# Mutational analysis of a minibinder against 5-hydroxyisourate hydrolase

The target was a mammalian 5-hydroxyisourate hydrolase: MSSRATPRLLTLQRHLESLQDSDMESGSSPLTTHVLDTTSGLPAVGLCLRLSQLMDLGQQWTELRKSSTDMDGRCPGLLKPGQLKPGTYKLSFDTGDYWKKRGQASFYPYVEVVFTISNDSQKFHVPLLLSPWSYTTYRGS

The starting design was a 74-residue minibinder: QEFTTVVAGVQVTFTPEEVGAGDPSLSDDEVIRRIMRKHIENGMPPDVAERFRAQPIDRRHEFPVVAVAREAAQ

Folding the sequences together gives this model.
């Protein structure tokens, strides 16, 4: 394969670098996400998502916030400073709806990323690389 | 740092070291092949995995994953 980067590859690499950065948001948001649409190499815009926390006794998810990604594929203000407590959280992404609006068949009706926070003095970045039939996530520091 | 990739219902968790993302002498194609091998080990039919791998590298679903994993290994 040619080593020369295609325009799509260059665009993708630029956004992947942005995806790696801790959100430099005007805040000190303790929990952030960033969604990249890998079919276009661009941020996933208008992707609806929900943040929930698992309640100890009932083992029930309590919705903390409902949002959608902005033009940069981010959700500013997902949590405010001081709102993150140790516990188990879930980000639920309405990915099936996202692809449906784009006329694209997809495999998953939604994607959920569940994670546990034990040290609430740190910031957490939970990015999502999204395709119609696959997704990748990892823990940012 | 652990990555979780789910392709067509098959989940793989790996570190950059496990797939060679920290080795600049490995091609991106070889790193992708290692990720796909893990999917095959987790039950993905080999012909399904080959179909995804047969696409040009910049259109493979794993390519953005490789780029991120290499960054994390530095």
């Amino acid at each position: 394969m040619s080593s020369r980067a295609t325009p799509r590859l260059l665009t993708l690499q630029r956004h992947l670098e942005s995806l790696q950065d801790s959100d430099m948001e005007s805040g000190s948001s303790p929990l952030t996400t960033h969604v990249l649409d890998t079919t276009s190499g661009l941020p996933a815009v208008g992707l609806c998502l929900r943040l929930s926390q698992l309640m100890d006794l009932g083992q029930q998810w309590t919705e903390l916030r409902k949002s959608s990604t902005d033009m940069d594929g981010r959700c500013p203000g997902l949590l405010k400073p001081g709102q993150l407590k140790p516990g188990t959280y879930k980000l639920s992404f309405d990915t099936g709806d996202y692809w449906k609006k784009r006329g694209q068949a997809s495999f998953y009706p939604y994607v959920e990323v569940v994670f546990t926070i034990s040290n609430d003095s740190q910031k957490f970045h939970v990015p999502l690389l999204l395709s119609p039939w696959s997704y990748t996530t990892y823990r940012g520091s | 740092q652990e990555f979780t990739t789910v392709v067509a219902g098959v989940q793989v968790t790996f570190t950059p070291e496990e797939v060679g993302a920290g080795d600049p002498s490995l091609s991106d194609d070889e790193v992708i092949r290692r990720i796909m091998r893990k999917h095959i080990e987790n039950g993905m039919p080999p012909d399904v995995a080959e179909r995804f791998r047969a696409q040009p590298i910049d259109r493979r679903h794993e390519f953005p994953v490789v780029a991120v994993a290499r960054e994390a290994a530095q």

The site comprised a target strand running from Ser134 to Arg139, the neighbouring Leu129 to Ser131, and loops bearing Thr38, Thr39, Tyr108 and Trp133. The binder's first strand paired with the target backbone at Tyr135 and Thr137, while its third helix lay across the adjacent side chains.

None of these binders was made or assayed, and all structures and binding effects are predictions. At each step a script mutated the parent, meaning the best binder so far.

## Gly9 to Met and Pro64 to Val

Mutating Gly9 to Met and Pro64 to Val was predicted to be severely damaging. In the parent, the backbone of loop residue Gly9 hydrogen-bonded to target Tyr108, and Pro64 lay against target Leu12, Leu16 and Thr38. The variant could not be placed reliably, and this step alone did not separate the mutations.

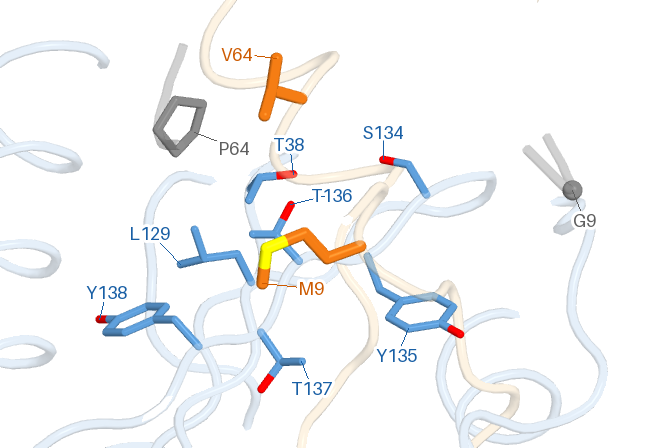
Gly9 to Met and Pro64 to Val, overlaid on the parent's pose near target Thr38, Leu129 and Tyr135, with old side chains gray, new ones orange and target residues blue. These views use one predicted model apiece and draw its polar contacts as dashes; the discussion ignores those that don't recur across predictions.

## Pro64 to Val

With Pro64 to Val alone, predicted affinity rose sharply, and the variant became the parent. Valine kept target Leu12 and Thr38 and exchanged Leu16 for Leu129. Along the same helix, Ile57 gained target Thr39 and Trp133, and Arg60 bonded to the Thr39 backbone, although binder Val7 lost its packing against target Ser134. Replacing proline, which cannot donate a helical hydrogen bond, may have seated the helix better. The result also implicated Met9 in the preceding loss.

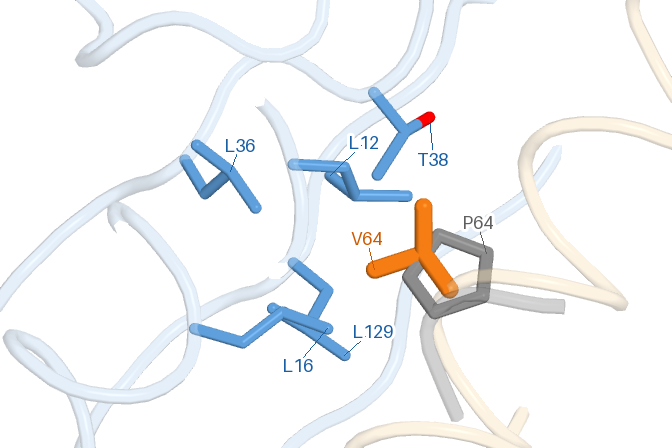
Pro64 to Val, with target Leu12, Leu16, Thr38 and Leu129.

## Ala8 to Gly

Ala8 to Gly was predicted to be tolerated, but brought no gain and was not kept. Both residues bonded through their backbone to target Tyr108 and Trp133, suggesting that the methyl group mattered little.

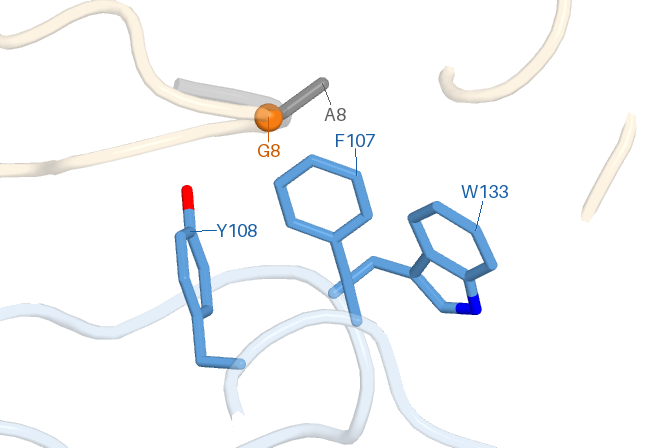
Ala8 to Gly, with target Phe107, Tyr108 and Trp133.

## Pro56 to Ile and His61 to Gln

The variant combining Pro56 to Ile and His61 to Gln was expected to be a far weaker binder. Pro56 had no stable target contact, whereas His61 hydrogen-bonded to target Thr38 and Thr136 and nestled against Leu129 to Ser131. No dependable complex emerged to show what glutamine did there.

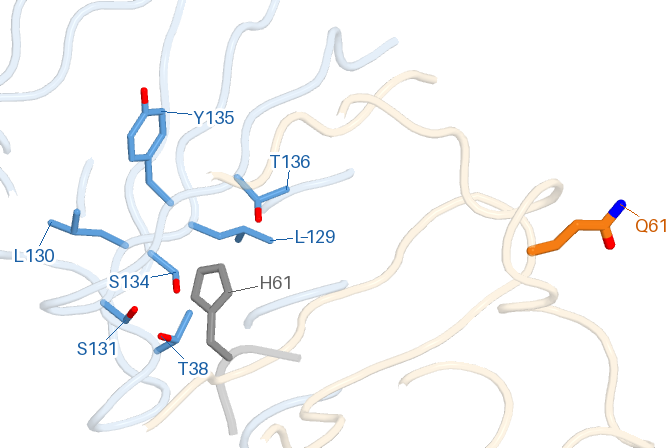
His61 to Gln, overlaid on the parent's pose near target Thr38, Ser131 and Thr136.

## Glu71 to Asn

Glu71 to Asn left predicted affinity about level, and the parent stood. Either side chain rested against target Gln20, so the charge near this end of the helix appeared dispensable.

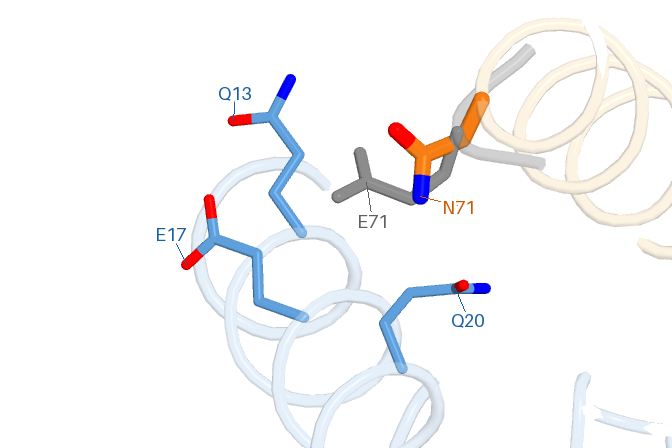
Glu71 to Asn, with target Gln13, Glu17 and Gln20.

## Val7 to Leu and Phe52 to Gly

Predicted affinity fell steeply with Val7 to Leu and Phe52 to Gly. Both original residues only grazed the target, around Ser134, and the variant's placement was uncertain, so contacts did not explain the loss. Removing a strand-favouring valine, or putting glycine in the second helix, may have destabilized the binder itself.

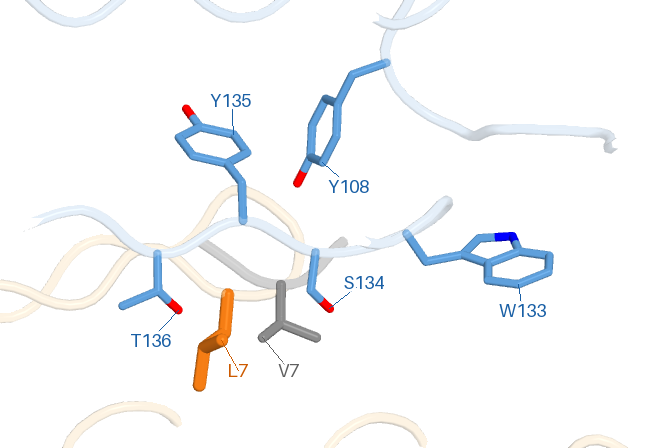
Val7 to Leu, overlaid on the parent's pose near target Tyr108, Trp133 and Ser134.

## Val68 to Arg

Val68 to Arg was predicted to be highly damaging. Valine had projected from the third helix into a hydrophobic patch of target Leu16, Leu129 and Tyr138. No reliable binding geometry remained, plausibly because that patch could not accommodate a long, charged side chain.

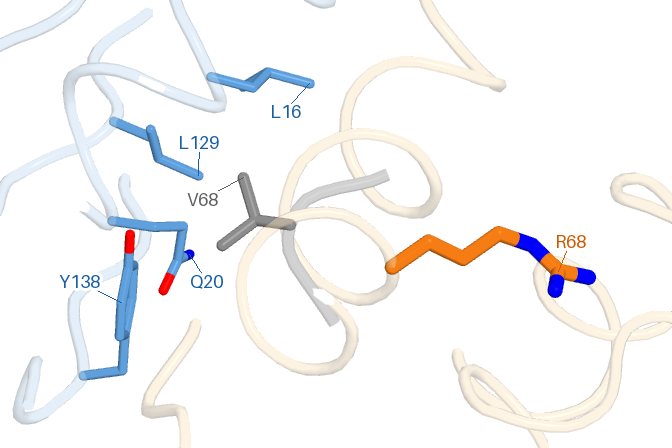
Val68 to Arg, overlaid on the parent's pose near target Leu16, Leu129 and Tyr138.

## Gly9 to Val and Ile57 to Val

With Gly9 to Val and Ile57 to Val, the design was predicted to bind much more weakly. Ile57 had covered target Thr39, Pro132 and Trp133, and the variant found no convincing fit. Shortening that side chain may have cost packing, but the result also matched the first step in suggesting that the loop needed glycine at position 9.

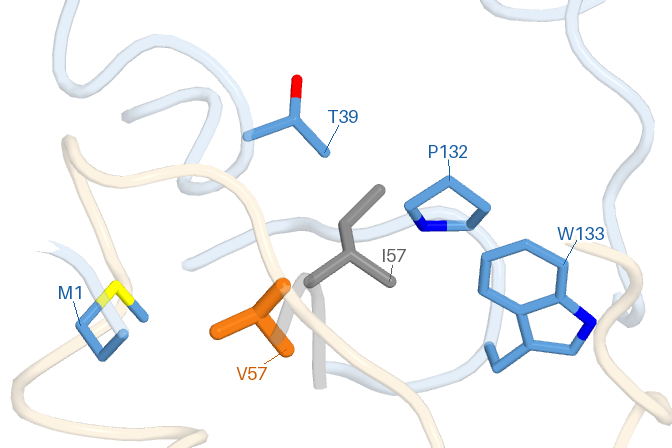
Ile57 to Val, overlaid on the parent's pose near target Thr39, Pro132 and Trp133.

## Pro56 to Ile

Pro56 to Ile alone caused a large fall in predicted affinity. Proline had no lasting contact to lose, yet the complex became uncertain, perhaps because proline shaped the start of the third helix. This mutation could account for the earlier loss alongside Gln61, leaving glutamine's own effect unknown.

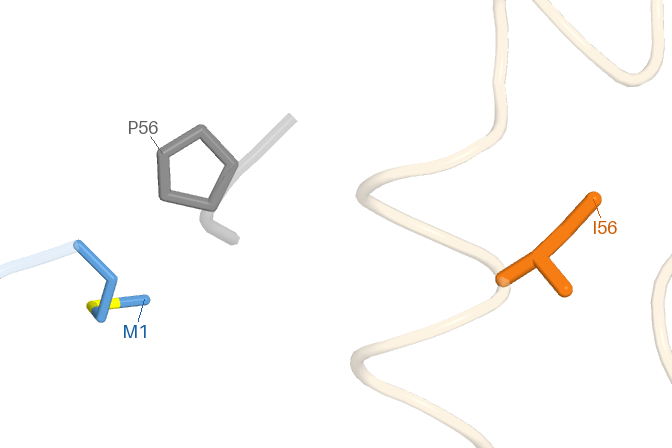
Pro56 to Ile, overlaid on the parent's pose near target Met1.

## Val6 to Phe, Gly9 to Phe and Glu71 to Leu

Together, Val6 to Phe, Gly9 to Phe and Glu71 to Leu were expected to give a much weaker binder. The original residues had met target Tyr135, Tyr108 and Gln20, respectively, and the new contacts could not be assigned. Aromatic bulk may have disrupted the strand pairing. Every Gly9 replacement had fared badly, though none was made alone.

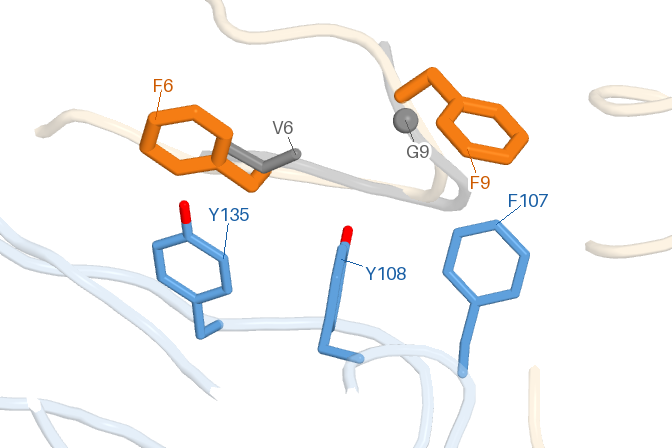
Val6 to Phe and Gly9 to Phe, with target Phe107, Tyr108 and Tyr135.

## Gln1 to Asp, His61 to Thr and Glu71 to Asn

Predicted affinity fell with Gln1 to Asp, His61 to Thr and Glu71 to Asn. Asp1 lost the hydrogen bond to the backbone of target Arg139. Thr61 still bonded to target Thr38 but gave up the Thr136 bond and much of histidine's packing. Since Asn71 had been neutral alone, the other mutations were likelier causes.

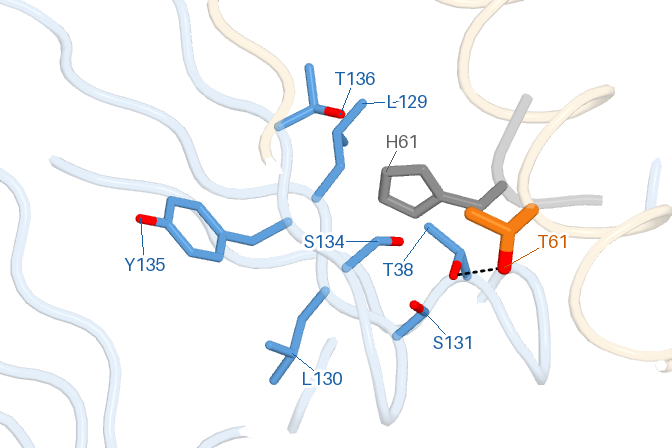
His61 to Thr, with target Thr38, Ser131 and Thr136.

## Phe3 to Leu and Val68 to Phe

The design bearing Phe3 to Leu and Val68 to Phe was predicted to bind more weakly. Leu3 scarcely reached target Tyr138, against which Phe3 had rested. Phe68 retained the hydrophobic patch and added target Gln20, while binder Glu71 came near the like-charged target Glu17. Lost aromatic packing, crowding or repulsion could each have contributed.

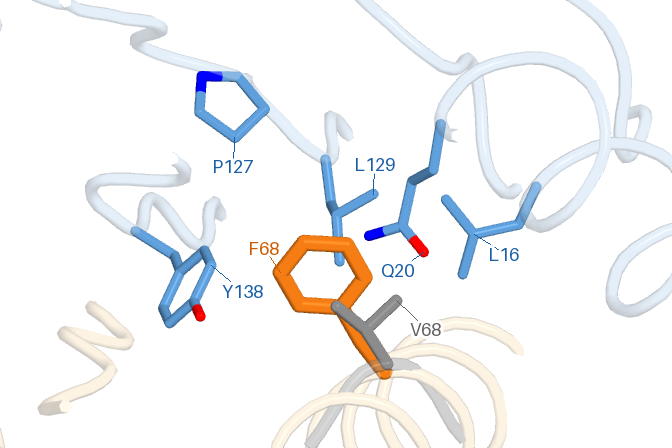
Val68 to Phe, with target Leu16, Gln20, Leu129 and Tyr138.

## Val6 to Leu, Arg60 to Tyr and His61 to Val

Val6 to Leu, Arg60 to Tyr and His61 to Val were jointly predicted to be very damaging. Leu6 preserved the pairing with target Tyr135, and Tyr60 traded a bond to the target backbone at Thr39 for bonds at Arg8 and Leu9. Val61 touched target Thr38 and Ser131 but lacked histidine's hydrogen bonds, a loss the new contacts apparently could not offset.

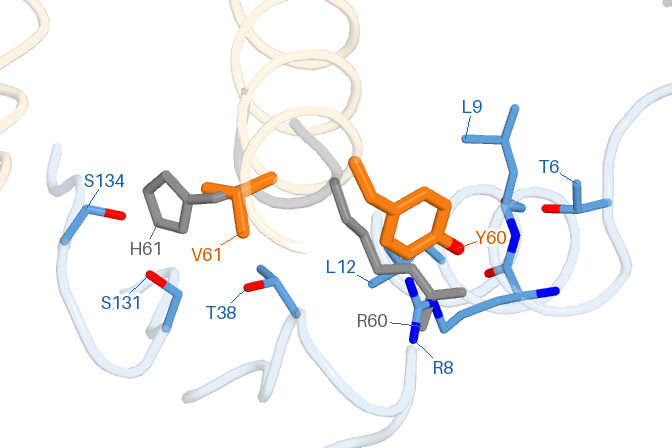
Arg60 to Tyr and His61 to Val, with target Arg8, Leu9, Thr38 and Ser131.

## His61 to Leu

His61 to Leu by itself greatly lowered predicted affinity. Leucine kept only the contact with target Ser131, and binder Ile57 and Arg60 lost their packing and hydrogen bond, respectively, with target Thr39. This hydroxyl-lined pocket seemed to require a polar partner, consistent with the milder loss in the Thr61 variant than in the Val61 variant.

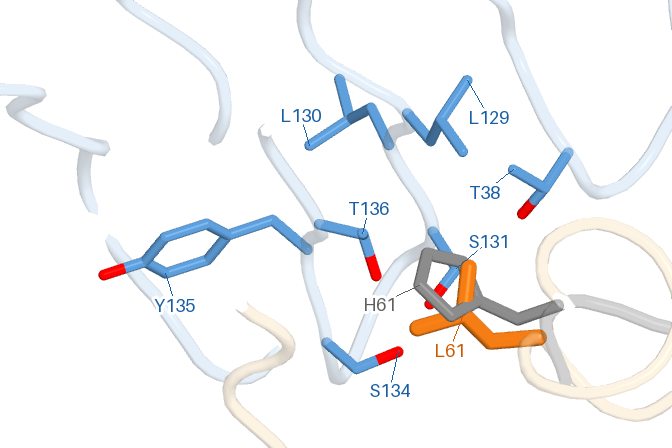
His61 to Leu, with target Thr38, Ser131, Ser134 and Thr136.

## Thr5 to Asn and Val68 to Ile

Thr5 to Asn with Val68 to Ile was predicted to be advantageous, and both were carried forward. Asn5 maintained the hydrogen bond to target Thr136. Ile68 met the same target Leu16, Leu129 and Tyr138, while binder Val64 gained Leu16. A slightly larger aliphatic side chain may have filled the patch better, although neither mutation was isolated.

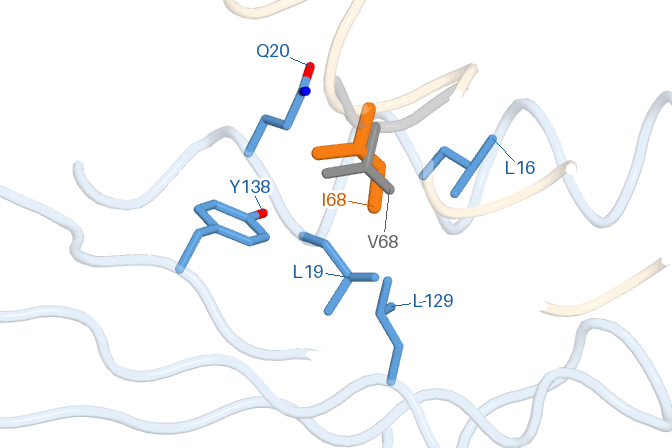
Val68 to Ile, with target Leu16, Leu129 and Tyr138.

## Glu2 to Met, Asp58 to Pro and Glu71 to Ser

Glu2 to Met, Asp58 to Pro and Glu71 to Ser were expected to yield a weaker binder than the new parent. Position 2 still only brushed target Thr137 to Arg139, positions 58 and 71 lost faint contacts, and binder Val64 left target Leu16. These small changes explained little, though a proline within the third helix may have strained it.

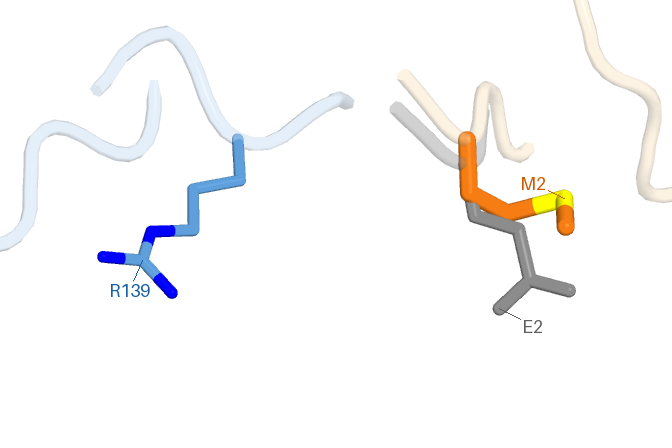
Glu2 to Met, with target Arg139.

## Thr4 to Val, Ala8 to Gly and Arg53 to Leu

With Thr4 to Val, Ala8 to Gly and Arg53 to Leu, the design was predicted to bind more tightly, and all three were kept. Val4 preserved the backbone pairing with target Thr137 and added packing against it. The backbone bond to target Tyr108 passed from binder Gly9 to Gly8, while position 53 remained without a stable contact. Valine's packing offered a plausible explanation, but its share could not be separated.

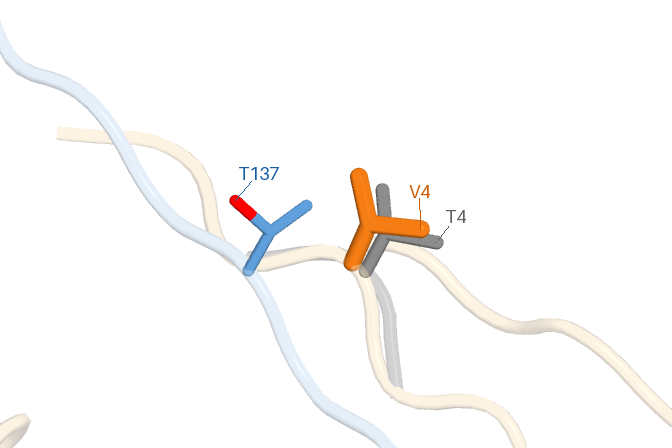
Thr4 to Val, with target Thr137.

## The final design and the target's preferences

The best design carried Thr4 to Val, Thr5 to Asn, Ala8 to Gly, Arg53 to Leu, Pro64 to Val and Val68 to Ile. Its interface was modelled with confidence, and it was expected to be a far stronger binder than the starting design.

Its sequence was: QEFVNVVGGVQVTFTPEEVGAGDPSLSDDEVIRRIMRKHIENGMPPDVAERFLAQPIDRRHEFVVVAIAREAAQ

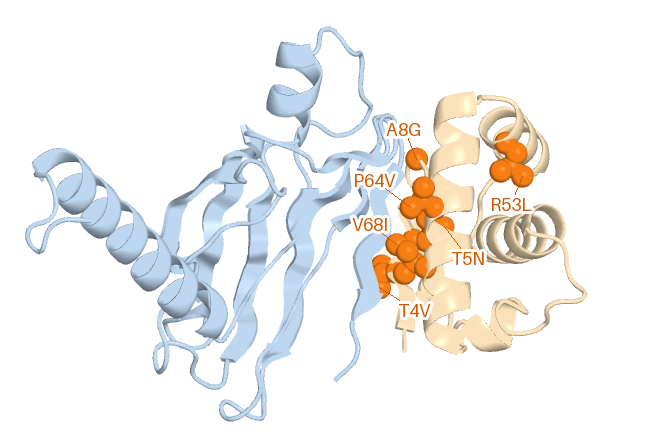
The final complex, with the target pale blue, the binder pale orange and side chains differing from the start as orange spheres.

The predictions favoured a binder strand paired through positions 2, 4, 6 and the following loop residue 8 with target Arg139, Thr137, Tyr135 and Trp133. The best version had valines at 4 and 6, an aromatic ring at 3 against target Tyr138, and a polar group at 5 for target Thr136.

On the helix, they favoured histidine at 61, bonding to target Thr38, Ser131 and Thr136, and moderately sized aliphatic residues at 64 and 68 over target Leu129, with binder Ile57 and Arg60 holding target Thr39. They disfavoured proline at 64, arginine at 68, a nonpolar residue at 61 and isoleucine in place of Pro56. Less directly, they argued against any side chain at position 9.